Researcher: How does a nanobody hold a surface where greasy side chains and tyrosines lie beside both acids and arginines? That is the problem at this site on a lipoprotein from a Gemmatimonadota bacterium.

The target, possibly one domain of the protein, is MQSYFRCLAMISVLALGACASGSGGSSAPRSNPNQIVAAELTGQYSTMSVYEAIGRLRPTWFRTRATEAEAVARVDNQNYGLSYLRSLPAEDVATLNFVNRRDATFRFGGRWDGPVIQVTTLRR

The starting nanobody is QVQLVESGGGLVQPGGSLRLSCAASGFTFSSRDTGWFRQDPGKEREFVAALVGSTGSTAYADSVKGRFTISRDNAKNTLYLQMNNPKPEDTAVYYCARLLPLRPDGRGIQALYWGQGTQVTVSS

The predicted pose of the binder on its target:
């Protein structure tokens, strides 16, 4: 009984320290919080929609500031409502980039009322 | 590897008919959106017809409505374009394409992958 609890406690401590153990250890990538690359969309994500994948990997991209409109999905050079990403397969994506409202005006020109999720598709 | 291989092109008389085929592989044909485009030399490719993989719903360019019919055979992974009552203006290279998900309003039709094309010539 005592040894089993010590093992469980060690597992719990290691689980709590696992975040600290960024030891996940091998060449753990420092992911860009404003970008998802194709390498992150493999395995379990390859069968998801882009919307689902973002919800798992970067959920804060879906938060709408009180002073801004909902994010626009820009797929290559065309704009869509955010809900379009529910139909877009993650397997078709090369990169996803979160572009805040200020940077969207600079990058894309024109007028933006909220952030942009830029989707770059795999083509050919 | 996504592959799209068109066949069935050739010479047709005005008022006749011709059926194009597109053999598809390397993706889940029954659930992905596909379509046909055409191109005159020196011009951009023009949308002709599209088919929503999940529902079977279709869309057509105004210039071909009532004359062309898009269809598919999911067991054969094959997309078809039935060209009835062709006109000299329909002369072009016809391309099969796998598309980004189609929107209900028909805006933003984009192709991700193209076939090599098949020539259709409508004699005058």
């Amino acid at each position: 009984m005592q040894s089993y609890f010590r093992c469980l406690a060690m597992i719990s401590v290691l689980a709590l320290g696992a975040c600290a153990s960024g030891s996940g250890g091998s060449s753990a990538p420092r992911s860009n919080p404003n970008q998802i690359v194709a390498a992150e969309l493999t395995g379990q994500y390859s069968t998801m929609s882009v919307y689902e994948a973002i919800g798992r990997l970067r959920p804060t991209w879906f938060r709408t500031r009180a002073t801004e409109a909902e994010a626009v999905a820009r797929v290559d050079n065309q704009n869509y409502g955010l809900s379009y990403l529910r139909s877009l397969p993650a397997e078709d994506v090369a990169t996803l980039n979160f572009v805040n409202r200020r940077d969207a005006t600079f990058r894309f020109g024109g007028r933006w009322d909220g952030p942009v999720i830029q989707v770059t598709t795999l083509r050919r | 590897q996504v592959q799209l291989v068109e066949s069935g092109g050739g010479l047709v008389q005005p008022g006749g008919s011709l059926r194009l085929s597109c053999a598809a592989s390397g993706f889940t044909f029954s659930s992905r959106d596909t379509g046909w485009f055409r191109q005159d030399p020196g011009k951009e490719r023009e949308f002709v017809a599209a088919l929503v993989g999940s529902t079977g719903s279709t869309a057509y360019a105004d210039s071909v409505k009532g004359r062309f019919t898009i269809s598919r055979d999911n067991a054969k992974n094959t997309l078809y374009l039935q060209m009835n009552n062709p006109k000299p203006e329909d002369t072009a290279v016809y391309y099969c394409a796998r598309l980004l998900p189609l929107r209900p309003d028909g805006r933003g039709i984009q192709a991700l992958y193209w076939g090599q094309g098949t020539q259709v010539t409508v004699s005058s």

Modeller: All structures and binding effects here are computed, and none is tested experimentally. Numbering runs sequentially along each chain, without an antibody scheme. The binder's CDR3 loop makes most of the contacts, reaching from the target's Y80 and Y84 to its terminal R123 and R124. From CDR1, binder R32 rests on target P89 and pairs with E91.

Researcher: Binder G106, in CDR3, has no lasting contact with the target. What is the expected effect of G106F relative to the start?

Modeller: Binding is likely improved, so this design becomes the running best. F106 finds no steady partner either, and binder R98 loses its salt bridge to target E91. The contacts don't explain the gain.

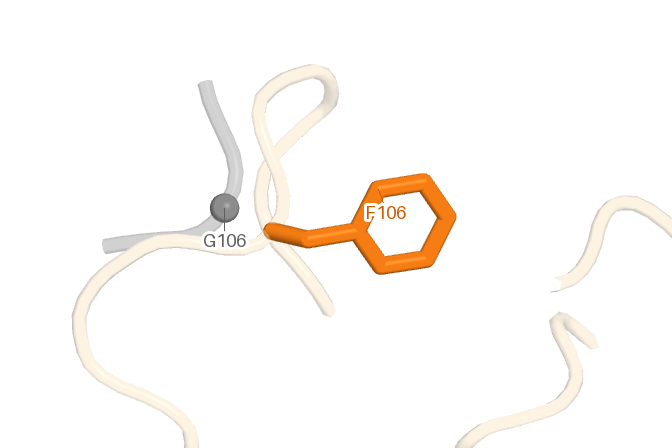
G106F has no target residue near enough to draw; close-ups show the old side chain in gray, the new in orange and target residues in blue. Each close-up shows one of several predicted models, with close polar atoms joined by dashes; the description keeps to bonds found in a majority of the models.

Researcher: R98, at the base of CDR3, still pairs with target D92. Say whether R98H raises predicted binding.

Modeller: It doesn't; it lowers it. H98 makes no persistent contact, and the binder sits differently. Histidine is shorter and mostly neutral, so it probably cannot replace arginine opposite an acid.

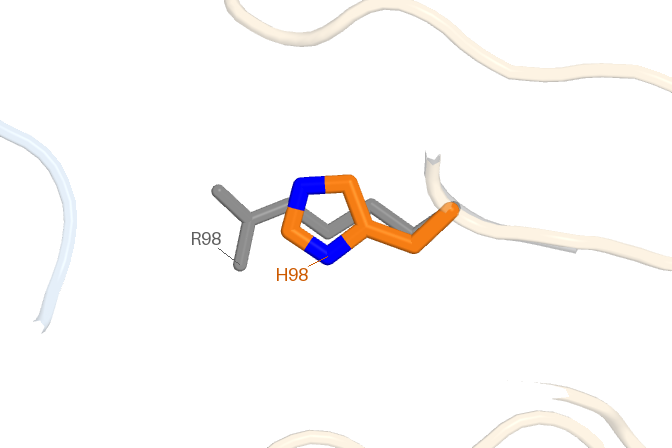
R98H, with the old binder laid onto the new pose and no target residue near enough to draw.

Researcher: CDR3's L112 lies against target D92, T121 and R123. Is L112F likely to hurt the interaction?

Modeller: Yes, it is predicted to hurt badly. No reliable binding arrangement emerges. The rigid ring may be too bulky for the space leucine fills.

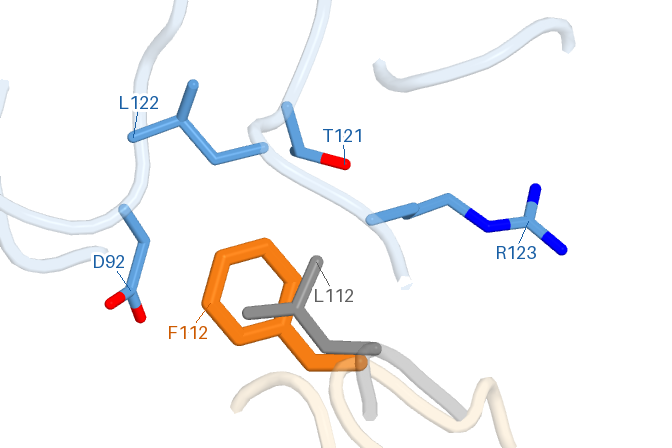
L112F with target D92, T121, L122 and R123.

Researcher: R103 in CDR3 hydrogen-bonds to the backbone of target N79 and leans on Y80. Is R103K predicted to improve on the running best?

Modeller: No, a step backward. Lysine keeps the contact with target Y80 but loses the hydrogen bond. Since the charge is unchanged, arginine's reach and its flat, hydrogen-donating tip probably matter.

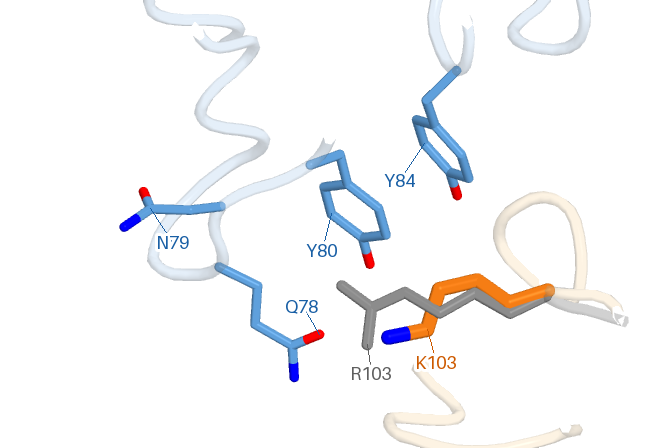
R103K with target Q78, N79, Y80 and Y84.

Researcher: Q110 in CDR3 touches target Q78 and hydrogen-bonds to Y80 and R123. Give the expected outcome of Q110R.

Modeller: Binding is likely much impaired. R110 forms a salt bridge with target D76 but gives up glutamine's contacts. A neutral amide can both donate and accept hydrogen bonds, whereas arginine only donates and may also repel target R123.

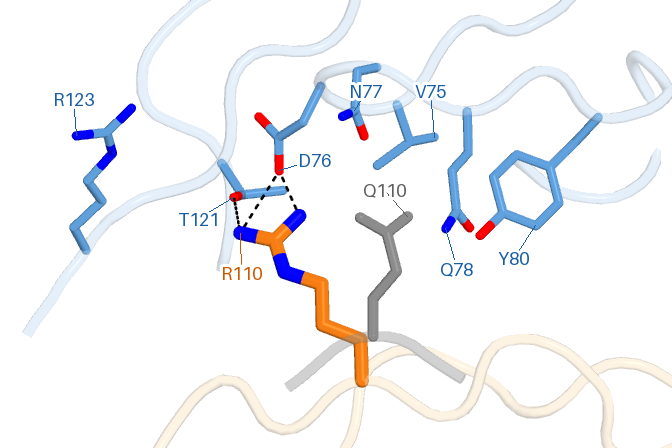
Q110R with target residues including D76, Q78, Y80 and R123.

Researcher: Back to binder L112, against target D92, T121 and R123. Does L112V raise predicted binding?

Modeller: It doesn't; modelled binding is about flat, and the running best keeps leucine. The pose changes, with V112 meeting target N79 and Y80 and bonding backbone to backbone with G81. This therefore doesn't show that valine can do leucine's job in the original spot.

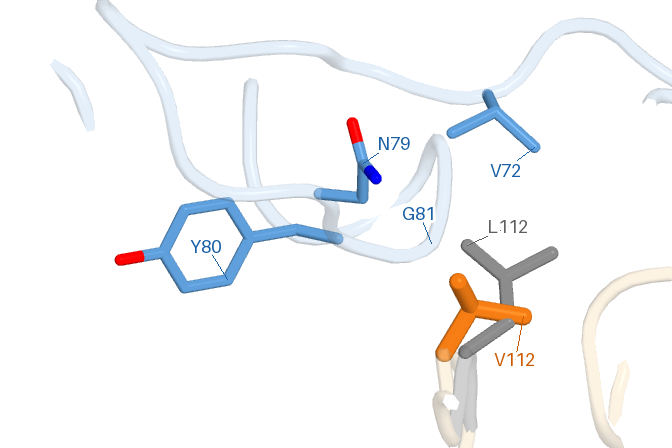
L112V with target V72, N79, Y80 and G81, the old binder laid onto the new pose.

Researcher: Y113, at the end of CDR3, rests against target R124. Is Y113R likely to hurt?

Modeller: No, it is predicted to help, and it joins G106F in the running best. R113 still touches target R124, and adds a salt bridge to D92 and a hydrogen bond to the L122 backbone. Those gains plausibly outweigh having two positive charges close together.

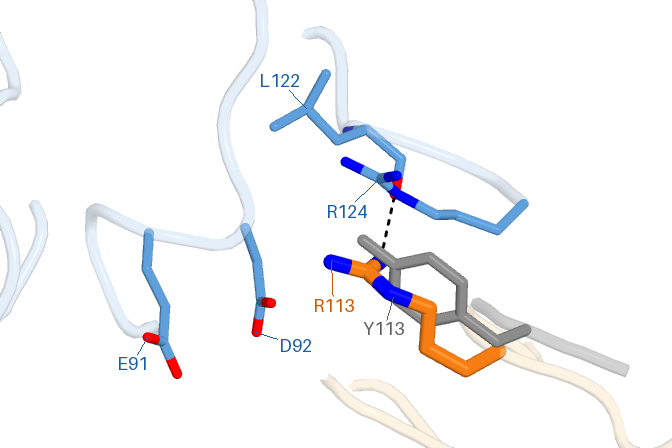
Y113R with target E91, D92, L122 and R124.

Researcher: CDR3's L100 sits against target V75. Is L100F predicted to be an improvement?

Modeller: No, a large step backward. The binder cannot be placed with confidence. Phenylalanine is hydrophobic too, so its size or shape is the likely trouble.

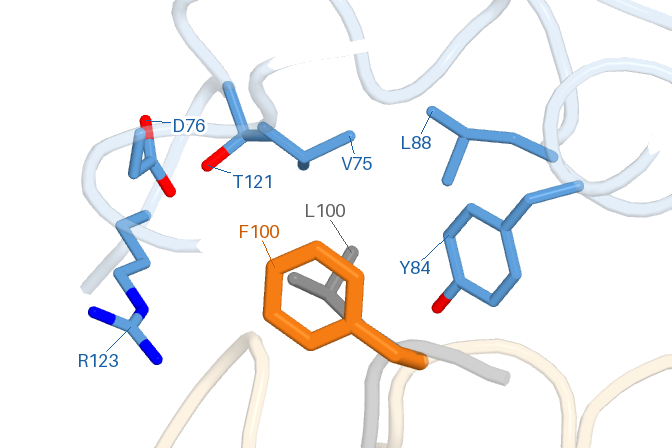
L100F with target residues including V75, Y84, L88 and T121.

Researcher: Next door, binder P101 nestles against target Y84, S87 and L88, and its backbone hydrogen-bonds to Y84. What is expected of P101I?

Modeller: Binding is likely far weaker than the running best's, with no trustworthy pose to inspect. Proline's ring restricts the backbone, and may hold the loop in a shape that fits this patch.

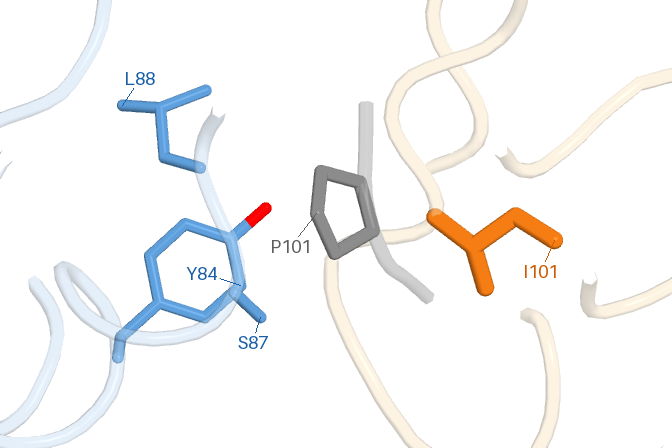
P101I with target Y84, S87 and L88.

Researcher: A111 in CDR3 hydrogen-bonds through its backbone to target R123. Say whether A111Y raises predicted binding.

Modeller: It does, and the running best now carries G106F/A111Y/Y113R. Y111 keeps the same backbone bond, and the changes lie elsewhere. Binder R98 regains its salt bridge to target E91, and framework W114 settles against target R124. Meanwhile, binder R103 and R113 lose their bonds to the backbones of target N79 and L122, respectively. Tyrosine may act indirectly, by adjusting how the loop sits.

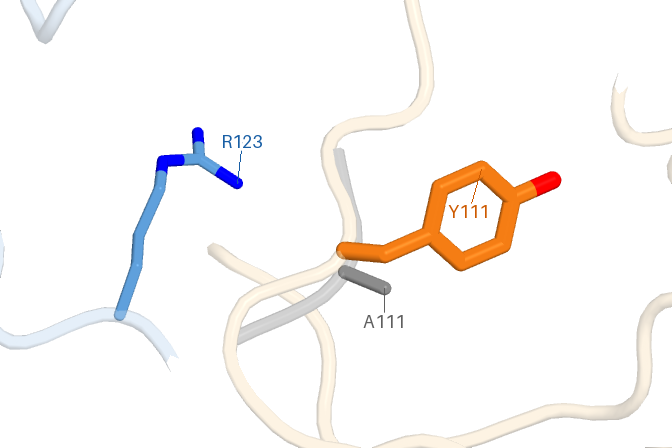
A111Y with target R123.

Researcher: In this design, binder L100 lies against target T121. Is L100D likely to hurt?

Modeller: Yes, the predicted loss is severe, and no convincing complex emerges. Aspartate removes nonpolar surface and probably puts a charge where shedding water is costly.

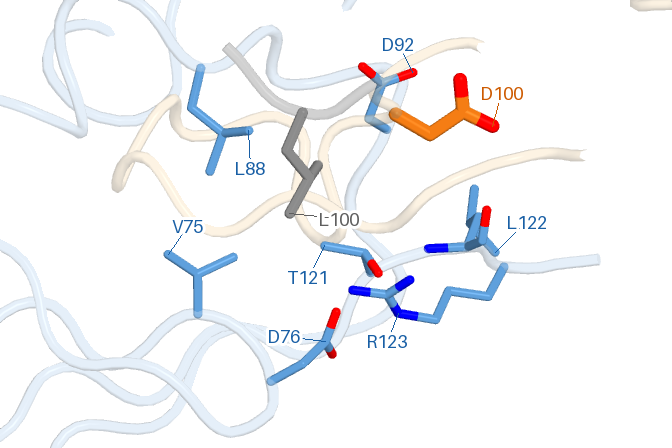
L100D laid onto the earlier design's pose, with target residues including V75, L88, D92 and T121.

Researcher: Binder R113 now only rests against target R124. Is restoring tyrosine with R113Y predicted to improve on the running best?

Modeller: No, it is a long step backward, leaving the binder's placement uncertain. Arginine's remaining contact doesn't explain so large a drop. Tyrosine is workable here while the binder has A111, so its effect seems to depend on its neighbours.

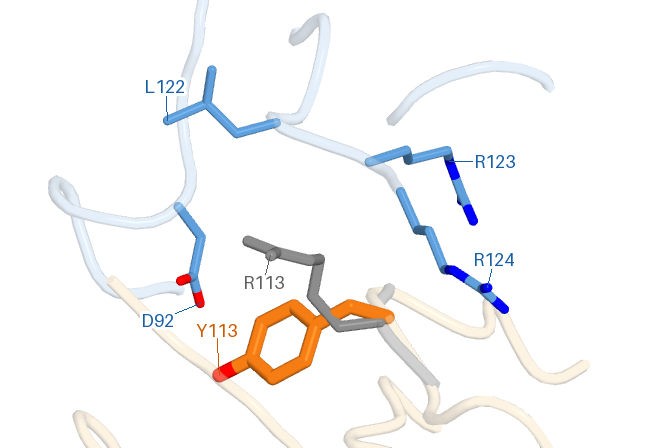
R113Y laid onto the earlier design's pose, with target D92, L122, R123 and R124.

Researcher: Binder Q110 now hydrogen-bonds to the backbone of target V75 as well as to Y80 and R123, and still touches Q78. Give the expected outcome of Q110K.

Modeller: Binding is likely greatly impaired, and no dependable pose appears. Like arginine, lysine is positive and cannot accept a hydrogen bond, which again suggests that the neutral amide matters.

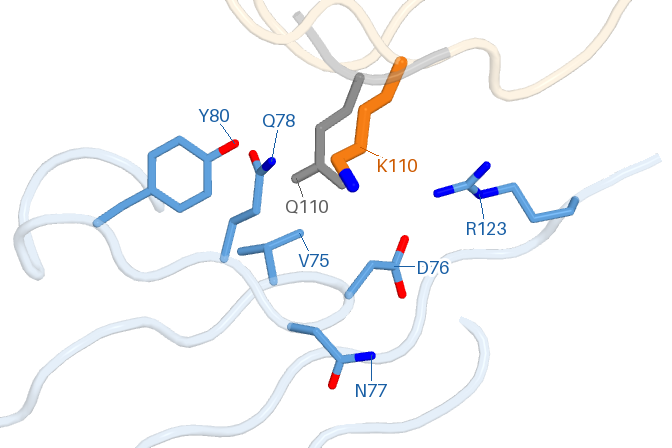
Q110K with target residues including V75, Q78, Y80 and R123.

Researcher: Take binder L100 again, beside target T121. Does L100E raise predicted binding?

Modeller: It doesn't; it lowers it sharply, with no credible docking arrangement. Glutamate's extra length over aspartate brings no rescue. Together with phenylalanine, the acids suggest that this position needs a nonpolar side chain of about leucine's size.

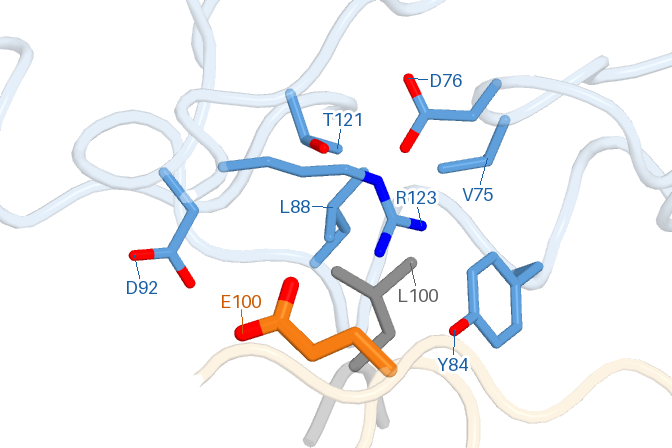
L100E laid onto the earlier design's pose, with target residues including V75, L88, D92 and T121.

Researcher: Binder Y111 holds target R123 through a backbone hydrogen bond. Is Y111F, which removes only the hydroxyl, likely to hurt?

Modeller: Yes, predicted binding falls. F111 only grazes target R123, although binder R103 recovers its bond to the target's N79 backbone. The hydroxyl may help position the loop, but no direct contact with the target accounts for its effect.

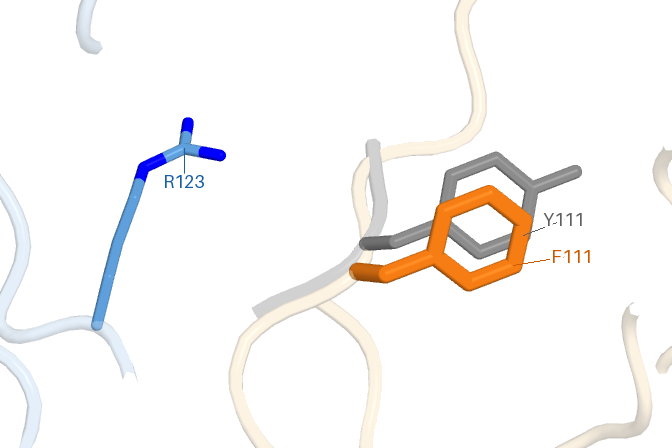
Y111F with target R123.

Researcher: Which design comes out best overall?

Modeller: G106F/A111Y/Y113R, which is predicted to bind far better than the start and has a confidently modelled interface.

Its sequence is QVQLVESGGGLVQPGGSLRLSCAASGFTFSSRDTGWFRQDPGKEREFVAALVGSTGSTAYADSVKGRFTISRDNAKNTLYLQMNNPKPEDTAVYYCARLLPLRPDFRGIQYLRWGQGTQVTVSS

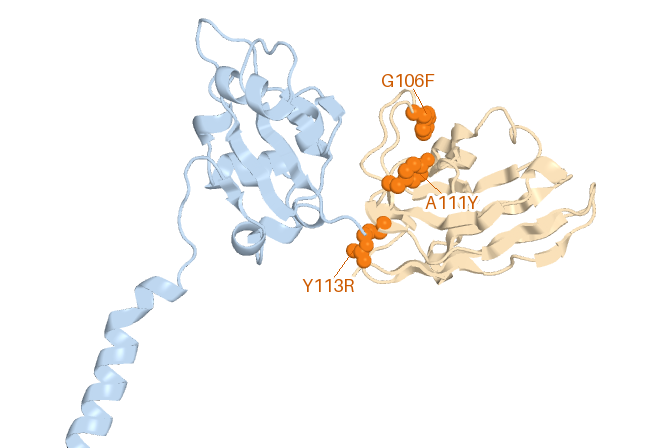
The whole final complex, with the target pale blue, the binder pale orange and side chains that differ from the start as orange spheres.

Researcher: What does this target want from a binder?

Modeller: The predictions favor a CDR3 with closely fitted nonpolar side chains: L100 against target T121, P101 against target Y84, S87 and L88, and L112 against target D92 and R123. They favor a neutral amide at binder position 110, bonding to target V75, Y80 and R123. Arginine suits binder position 98, facing target E91 and D92, and position 103, beside target Q78 and Y80. Binder R32 also pairs with target E91, though no swap tests it.

Along the target's terminal arginines, the predictions favor binder Y111 and R113 together, in a stretch held partly by backbone hydrogen bonds. Binder F106 helps without any steady contact.

They disfavor phenylalanine at binder positions 100, 111 and 112, acids at 100, isoleucine at 101, positive charge at 110, and the tested replacements for the CDR3 arginines. Even a new salt bridge can be a poor trade for well-matched hydrogen bonds.